# Recognition of a bacterial SON protein by a helical minibinder

The target, the bacterial SON protein: MLYTQAKAYLVGKLKEAGLKTKPYTTMKSLSRSMESHVGAVLPGTEMIARNGSKTIYQDQEGAQHKRRKLFDRNVTFQVVLGEYTDDKVEAMLEKFLAALDQGIEVDGNFVPLAAESVEWSTEEDHPLKAEVAVTVNITFRGGVYRDIGLHRARDYRLEDIGKNNGKEPANGN

The starting minibinder, 64 residues long: MMTAEEYREEAEELARKFKSGELTKEEIGEVFASRMNEINASGDKKLFTTYIFFMFKAKRKMKQ

A model of the two together, with the target as the first chain:
Amino acid sequence: MLYTQAKAYLVGKLKEAGLKTKPYTTMKSLSRSMESHVGAVLPGTEMIARNGSKTIYQDQEGAQHKRRKLFDRNVTFQVVLGEYTDDKVEAMLEKFLAALDQGIEVDGNFVPLAAESVEWSTEEDHPLKAEVAVTVNITFRGGVYRDIGLHRARDYRLEDIGKNNGKEPANGN
Amino acid sequence: MMTAEEYREEAEELARKFKSGELTKEEIGEVFASRMNEINASGDKKLFTTYIFFMFKAKRKMKQ
Repeated sequence: MLYTQAKAYLVGKLKEAGLKTKPYTTMKSLSRSMESHVGAVLPGTEMIARNGSKTIYQDQEGAQHKRRKLFDRNVTFQVVLGEYTDDKVEAMLEKFLAALDQGIEVDGNFVPLAAESVEWSTEEDHPLKAEVAVTVNITFRGGVYRDIGLHRARDYRLEDIGKNNGKEPANGN
Repeated sequence: MMTAEEYREEAEELARKFKSGELTKEEIGEVFASRMNEINASGDKKLFTTYIFFMFKAKRKMKQ
């Protein structure tokens, strides 16, 4: 469950970076808050593209599976940091970025993550230093898979048994 | 979609209407959520961040 696990991961990383309050995870909850020194992990865009690659993974019981990646699924989050000063926002931003791993394990697959961009709210409009907001756009490069199971197709061909009338071209004399 | 200046003016007006008693916290929150969703859908990441800043600033004024 890529979206859910990625969201929980980012919430945890905000806490590791020193966020004192529980991050908001929906635009509605953030909008209803009266606080401005907060963090959030908000939905971004998703991109779905068809893919035909195959992978092998090992389940929790140790059995190996073949799986087909049917789609690339890139899930983006907008991580919001609100602070009173540029210095505080930057310090938390650097701690957050430093806490990020190269990816996370989701359902047996390694899903790379990347911080794609950082947007600052204060650089052009502010003589006043009352509030600062930064958003970090983070993409998880995952997939949608279909297991093809542990099945070993045992090819059993009745036509081959009836080769007397199998109609294969005779070769040789 | 509104310009950044129009978004800023709206957020400031929401704060004034809250302090005057014309709008409730809940009504203002619905406007904030609607605008964040609308800007997010546009893909304009800079405007999204800028709007969040306007919203935070408005909330601070509502508490004064």

The site combines a target helix, carrying M27, K28, S31 and R32, with strands that present V38, L42, Q78, V80, E119 and T135. Target loops add M34, S36, Y84 and E131. The binder's helix 2 lies mainly against the target helix, while its helix 3 crosses the strands and reaches the loops.

All structures and binding outcomes here are computed predictions, not experimental measurements. Each mutant carries replacements in the binder and is compared with the baseline, the best design so far, from which it is made.

## 1. N40S, F48L, F56Q, K57T

With N40S in helix 2 and F48L, F56Q and K57T in helix 3, the mutant is predicted to bind more weakly. S40 loses the hydrogen bond to target Q78, and L48 only grazes target M27 and Q78. Q56 gains a backbone hydrogen bond to target S36 but leaves V80, G82 and A133, while position 57 stays peripheral. Reduced nonpolar contact is a plausible cause, and the starting design remains the baseline.

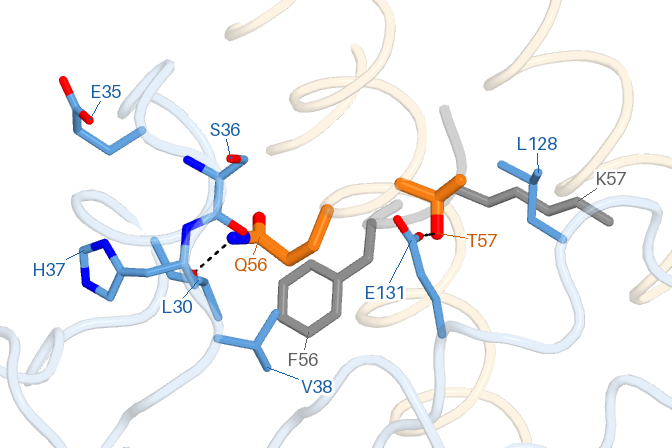
F56Q and K57T near target S36, V38 and E131, with old side chains gray, new ones orange and target residues blue. Here and below, any dashes link polar atoms that lie close in one sampled model; only those that persist from model to model count as bonds in the text.

## 2. F48T, T49Q

The helix 3 pair F48T and T49Q is predicted to diminish binding greatly. In the baseline, F48 rests against target M27, L42 and Q78, while T49 nestles against the strands and hydrogen-bonds to target T135. The mutant cannot be placed reliably, so its contacts are unknown and either replacement could be responsible.

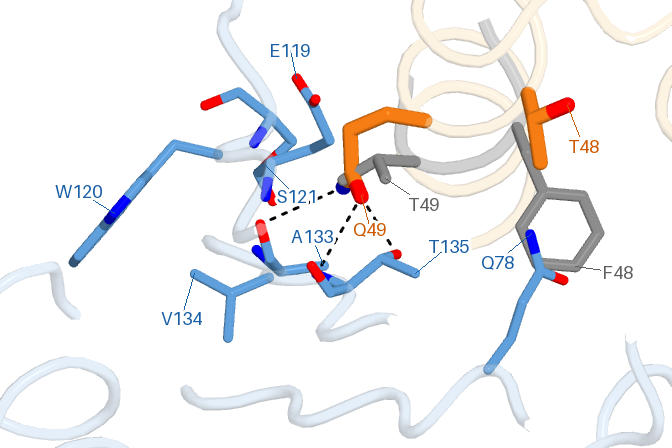
F48T and T49Q with target Q78, W120 and T135.

## 3. A33H, F56K

Combining A33H in helix 2 with F56K in helix 3 leaves predicted binding about the same. H33 meets target M27, K28 and S31 more fully than alanine does. K56 trades nonpolar contact with target V38, V80 and A133 for a salt bridge to E131 and a hydrogen bond to the S36 backbone. Gains may offset losses, and neither replacement is kept.

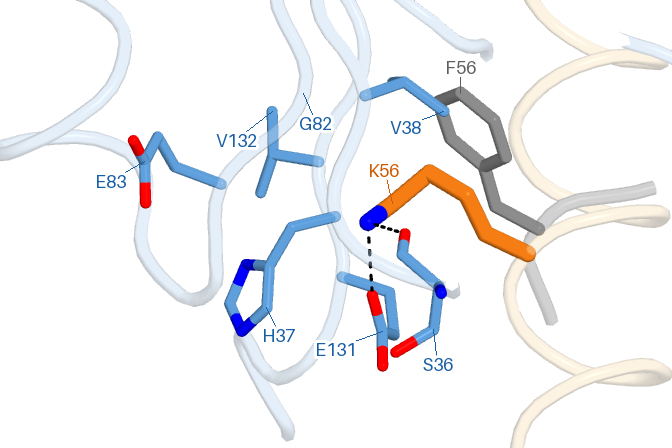
F56K with target S36, V38, G82 and E131.

## 4. G29L, F56N

With G29L in helix 2 and F56N in helix 3, the modelled interaction gets much weaker. L29 keeps the backbone hydrogen bond to target S31 and adds contact with R32, though binder K25 and F32 lose their contacts. N56 abandons the nonpolar patch around target V38 to hydrogen-bond with E131. Short, polar asparagine may compensate for the ring less well than lysine, but G29L could share the cost.

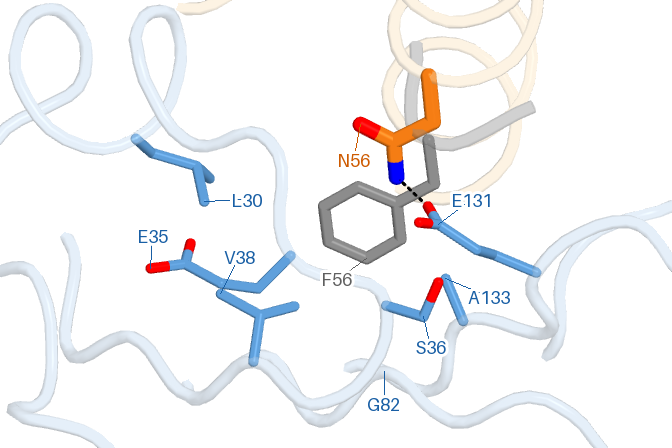
F56N with target V38, G82, E131 and A133.

## 5. K45Y, F48R, T49Y, F56K

The helix 3 mutant K45Y, F48R, T49Y, F56K is predicted to bind far more weakly. No dependable arrangement of the complex emerges. Charges replace the rings facing target L42 and V80, and tyrosines replace the lysine beside target N137 and the compact threonine at target T135. Buried charge and crowding are both possible explanations.

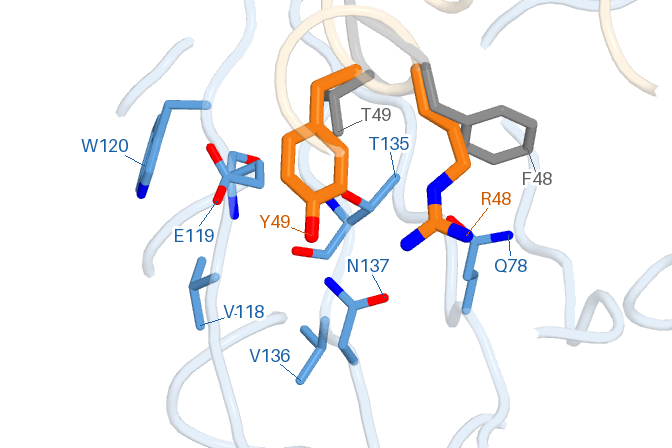
F48R and T49Y, laid onto the baseline's pose, with target Q78, E119 and T135.

## 6. M36Y, K45L

M36Y in helix 2 and K45L in helix 3 together are predicted to diminish binding sharply. The baseline's flexible M36 fits against target M27 and S31, and K45 lies along target E119 and N137. A rigid ring might fit poorly, or the lysine's charge might be missed, but the mutant's placement is too uncertain to tell.

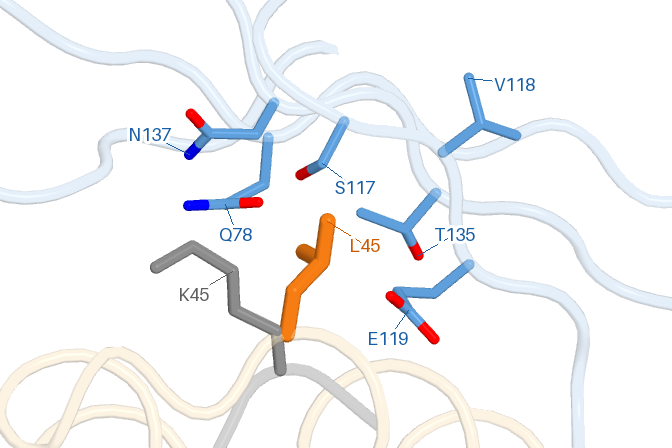
K45L with target E119, T135 and N137.

## 7. F48W, F54L

The modelled interaction gets weaker with F48W and F54L, both in helix 3. W48 keeps the phenylalanine's partners and adds target V80 and T135, while L54 reaches target E123. Elsewhere, binder G29 loses its hydrogen bond to target S31, and binder M36 its contact with that serine. The larger ring may shift the binder, so wider contact need not mean a better fit.

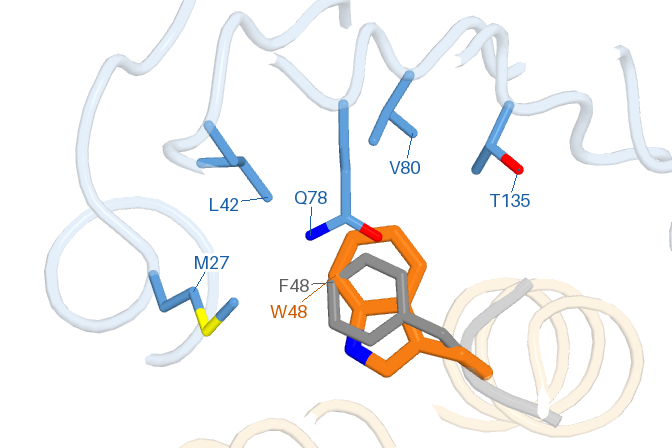
F48W with target M27, L42, Q78, V80 and T135.

## 8. K25L, R60E

K25L in helix 2 and R60E in helix 3 are together predicted to boost binding. L25 keeps the contact with target M34, offering it a wholly nonpolar partner. E60 gives up the arginine's salt bridge to target E131 and hydrogen-bonds to the S36 and Y84 side of the site instead. Binder K63 exchanges its salt bridge to target E35 for a hydrogen bond to the M34 backbone. Either replacement may supply the gain, and both enter the baseline.

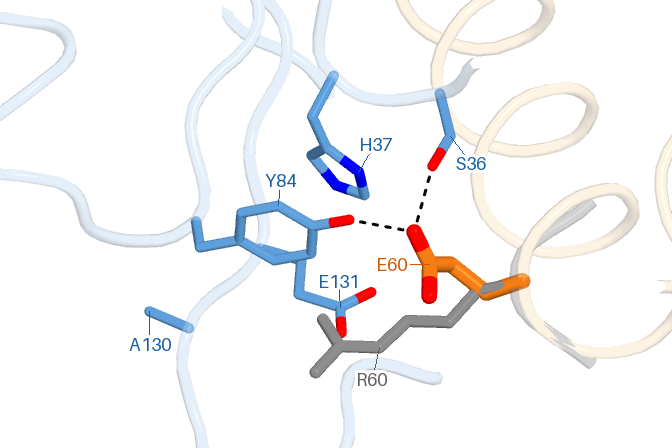
R60E with target S36, Y84 and E131.

## 9. M36Y, N37L, K45S, E60H

Carrying M36Y and N37L in helix 2 and K45S and E60H in helix 3, the mutant is predicted to bind much more weakly. It has no trustworthy placement. The replacements alter side chains that meet target M27, E119 and Y84. M36Y also appears in mutant 6, which casts suspicion on it without isolating it.

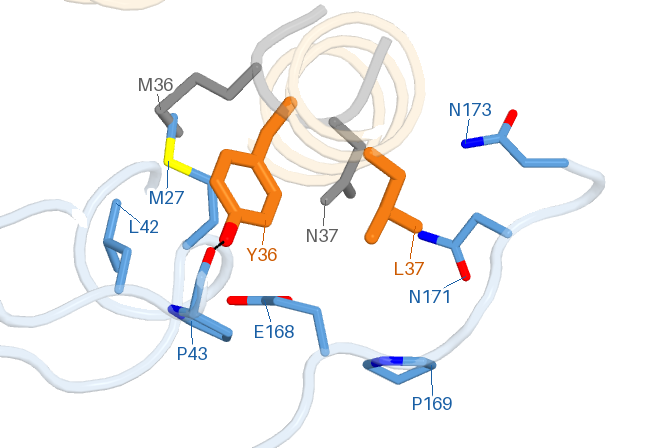
M36Y and N37L with target M27, L42 and P43.

## 10. K45L, K46Y

Predicted binding hardly changes with K45L and K46Y in helix 3. L45 retains target N137 but leaves E119, and Y46 loses the lysine's hydrogen bond to the target W120 backbone. These contacts appear dispensable, which points to M36Y as the likelier liability in mutant 6. The baseline stands.

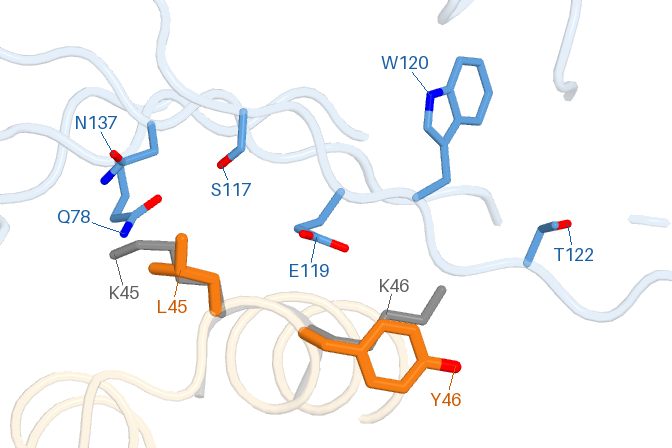
K45L and K46Y with target E119, W120 and N137.

## 11. R8K, E26D, K59S, E60S

The mutant R8K, E26D, K59S, E60S is predicted to bind about as tightly as the baseline. Position 8, in helix 1, has no steady target contact, and D26 in helix 2 preserves the salt bridge to target R32. In helix 3, S59 loses hydrogen bonds to the target L30 and S33 backbones, while S60 bonds to target E131 in place of S36 and Y84. This region seems to accept alternative polar arrangements. Nothing is carried forward.

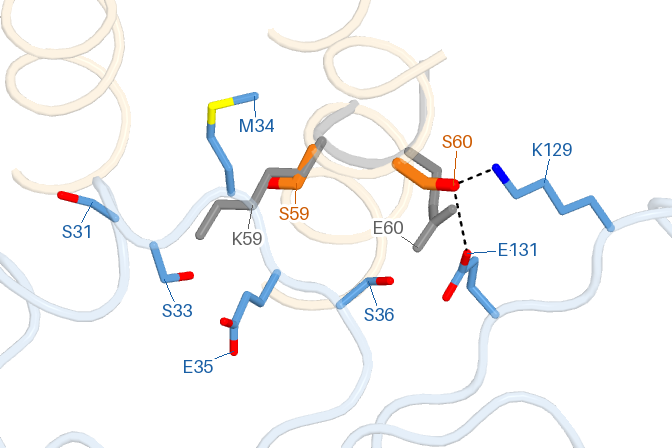
K59S and E60S with target S33, M34, S36 and E131.

## 12. G29E, N37I

With G29E and N37I in helix 2, the modelled interaction holds steady. E29 adds a salt bridge to target R32, and I37 meets target M27 as the asparagine does. Binder L25, E26 and F32 lose some packing against the target, perhaps cancelling the benefit of the new charge pair. The baseline is unchanged.

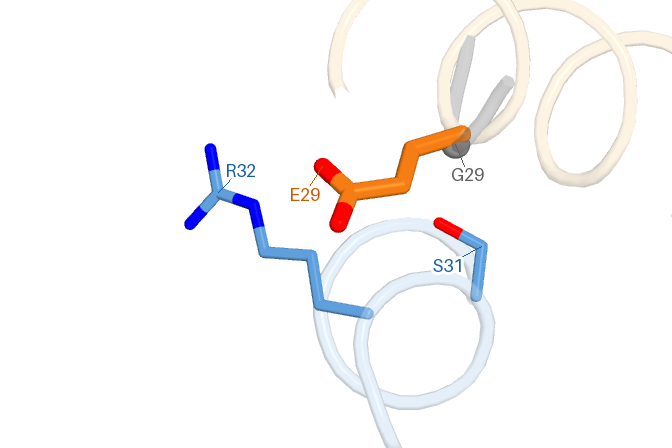
G29E with target S31 and R32.

## 13. E26D, G29A, F53Y, K59H

The modelled interaction gets stronger with E26D and G29A in helix 2 and F53Y and K59H in helix 3. D26 keeps the salt bridge to target R32. A29, with its added methyl group, sits against target K28, S31 and R32, and binder A33 takes over the backbone hydrogen bond to S31. Y53 retains target S121 and E131 but leaves H126. H59 bonds to the target backbone at S31 instead of L30 and S33. A closer fit along the target helix may explain the gain, and all four replacements join the baseline.

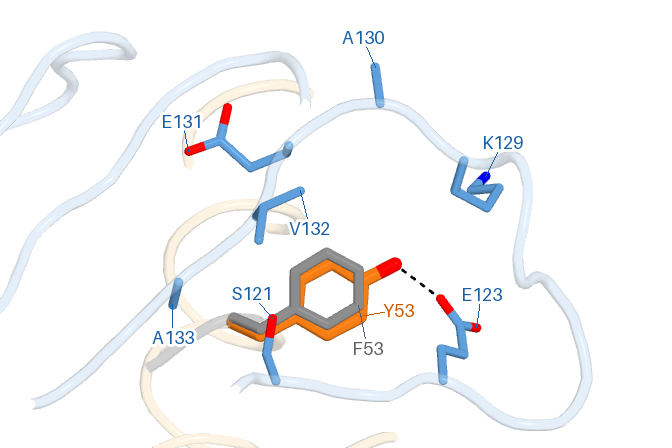
F53Y with target S121, E123 and E131.

## 14. D26E, E30D, Y53F, E60H

D26E, E30D, Y53F and E60H leave predicted binding essentially unchanged. In helix 2, E26 and D30 maintain salt bridges with the target's K28 and R32 patch. In helix 3, F53 keeps the tyrosine's partners, while H60 loses the hydrogen bonds to target S36 and Y84 but relieves a close approach of like charges at E131. The reversions at 26 and 53 hint that A29 or H59 matters more in mutant 13. The baseline stays.

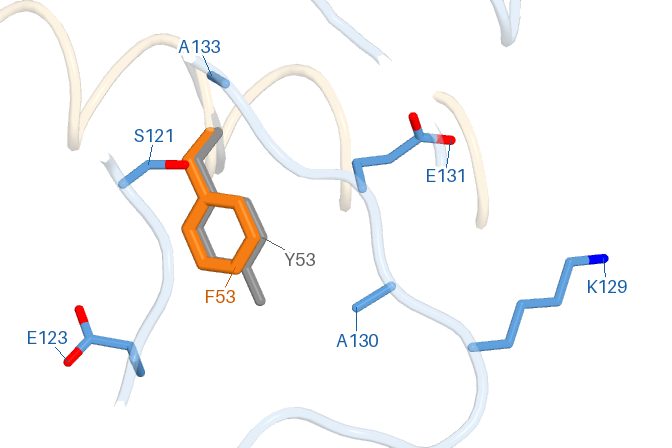
Y53F with target S121, E131 and A133.

## 15. F32Y, M36F, N40E, T49K

F32Y, M36F and N40E in helix 2, joined by T49K in helix 3, are predicted to diminish binding severely. The new contacts cannot be modelled with confidence. In the baseline, F32 and M36 lie against target S31, N40 hydrogen-bonds to target P43 and Q78, and T49 to target T135. A ring at 36 and a longer side chain at 49 both echo earlier setbacks.

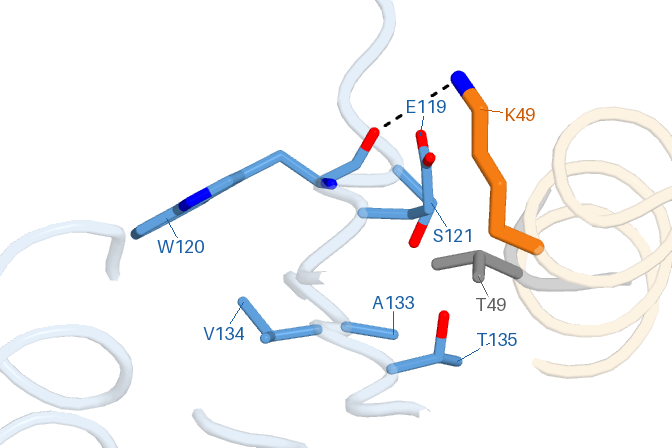
T49K with target E119, W120, S121 and T135.

## 16. I52G, F56I

With I52G and F56I in helix 3, the mutant is predicted to bind far more weakly. Its position on the target is unresolved. Glycine removes the side chain covering target V80 and tends to destabilize helices, while isoleucine may not span target V38, G82 and A133 as the flat ring does. Either effect could contribute.

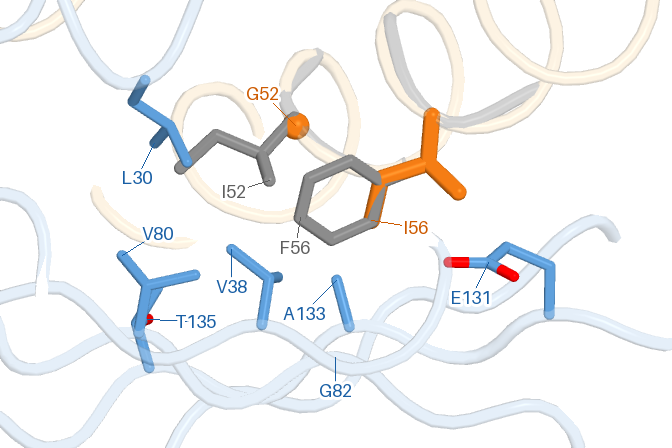
I52G and F56I, laid onto the baseline's pose, with target V38, V80 and A133.

## 17. M36W, K63R

M36W in helix 2 and K63R in helix 3 are together predicted to diminish binding. R63 reproduces the lysine's contacts with target M34 and S36. W36 leaves target S31 and reaches L42 and P43, while binder A33 loses its hydrogen bond to target S31 and, like binder N40, its contact with target M27. The bulky indole is the likelier cause, perhaps by displacing helix 2.

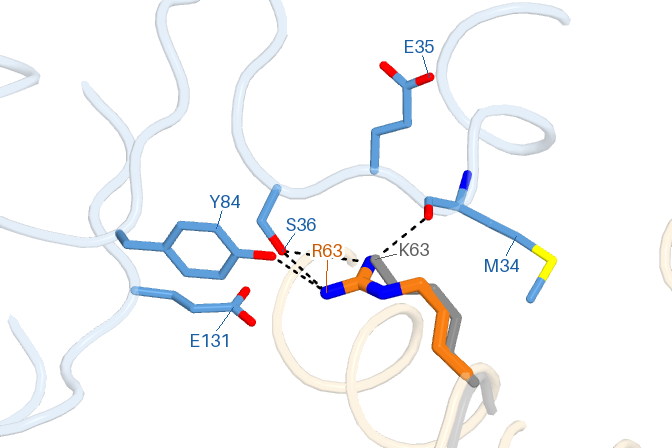
K63R with target M34, E35 and S36.

## 18. N40Y, K45Q

The modelled interaction is about as strong after N40Y in helix 2 and K45Q in helix 3. Y40 exchanges hydrogen bonds with target P43 and Q78 for bonding to the target T45 backbone, while binder Q45 picks up target Q78. The polar contacts seem redistributed without net benefit, and neither replacement is adopted.

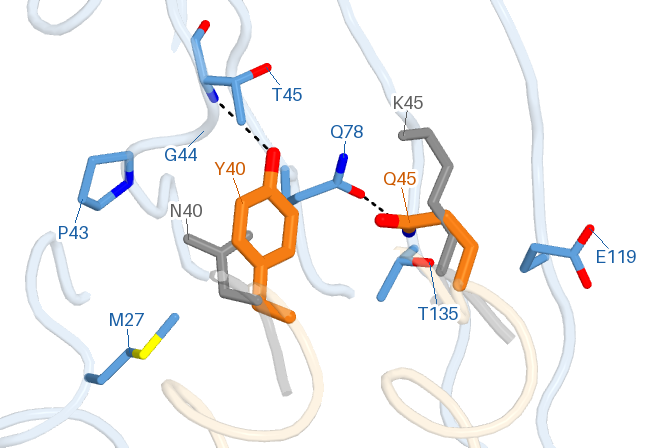
N40Y and K45Q with target G44, T45, Q78 and E119.

## 19. N37I, H59T

The mutant with N37I in helix 2 and H59T in helix 3 is predicted to bind more weakly. I37 still touches target M27. T59 keeps target M34 but loses the hydrogen bond to the S31 backbone, and binder E60 loses its bond to target Y84. Since N37I is tolerated in mutant 12, H59T is the likelier cause, although serine at 59 in mutant 11 suggests that context matters.

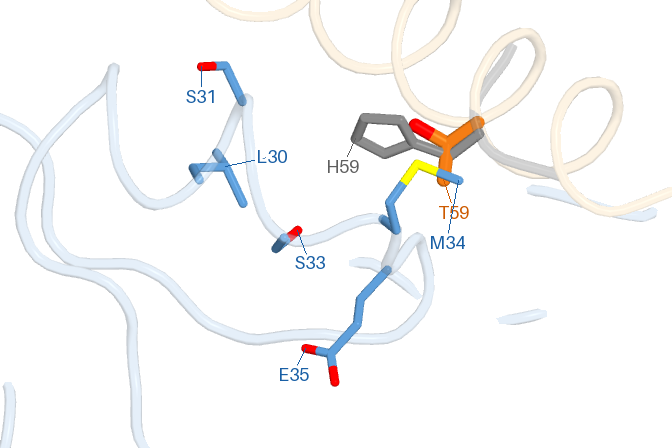
H59T with target S31, M34 and E35.

## What the target wants from a binder

The best design is mutant 13: MMTAEEYREEAEELARKFKSGELTLDEIAEVFASRMNEINASGDKKLFTTYIYFMFKAHEKMKQ

It carries K25L, E26D, G29A, F53Y, K59H and R60E. Its interface is modelled with confidence, and it is predicted to bind far more tightly than the starting design.

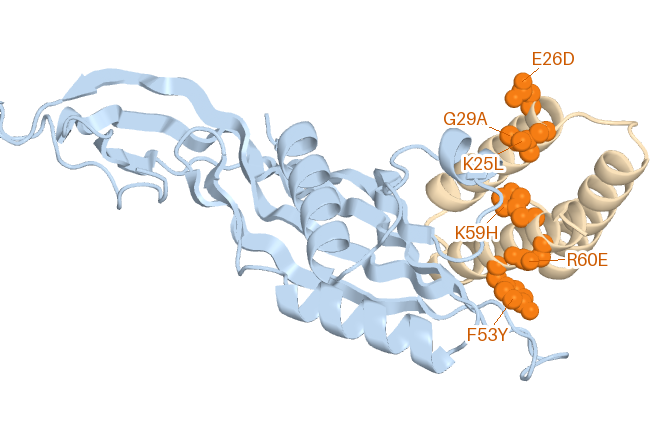
The final complex, with the target pale blue, the binder pale orange and side chains that differ from the start as orange spheres.

Over the target strands, the predictions favor a closely fitted binder core: phenylalanine at 48 and 56, isoleucine at 52, and a compact, hydrogen-bonding threonine at 49. Every mutant altering 48, 49 or 52 is predicted to bind more weakly, though always with other replacements present. At 56, lysine paired with target E131 is the only alternative seen to break even.

Along the target helix, they favor flexible methionine at binder position 36, alanine at 29, and acidic residues at 26 and 30 facing target R32 and K28. Near target M34, the preferred combination has leucine at 25 and histidine at 59, with glutamate at 60 reaching target S36 and Y84. Binder positions 40, 45, 53 and 60 appear to allow some variety.

The predictions argue against aromatic rings at 36, long side chains at 49, and stripping nonpolar bulk from the core. They favor keeping both helices seated together over simply adding contacts.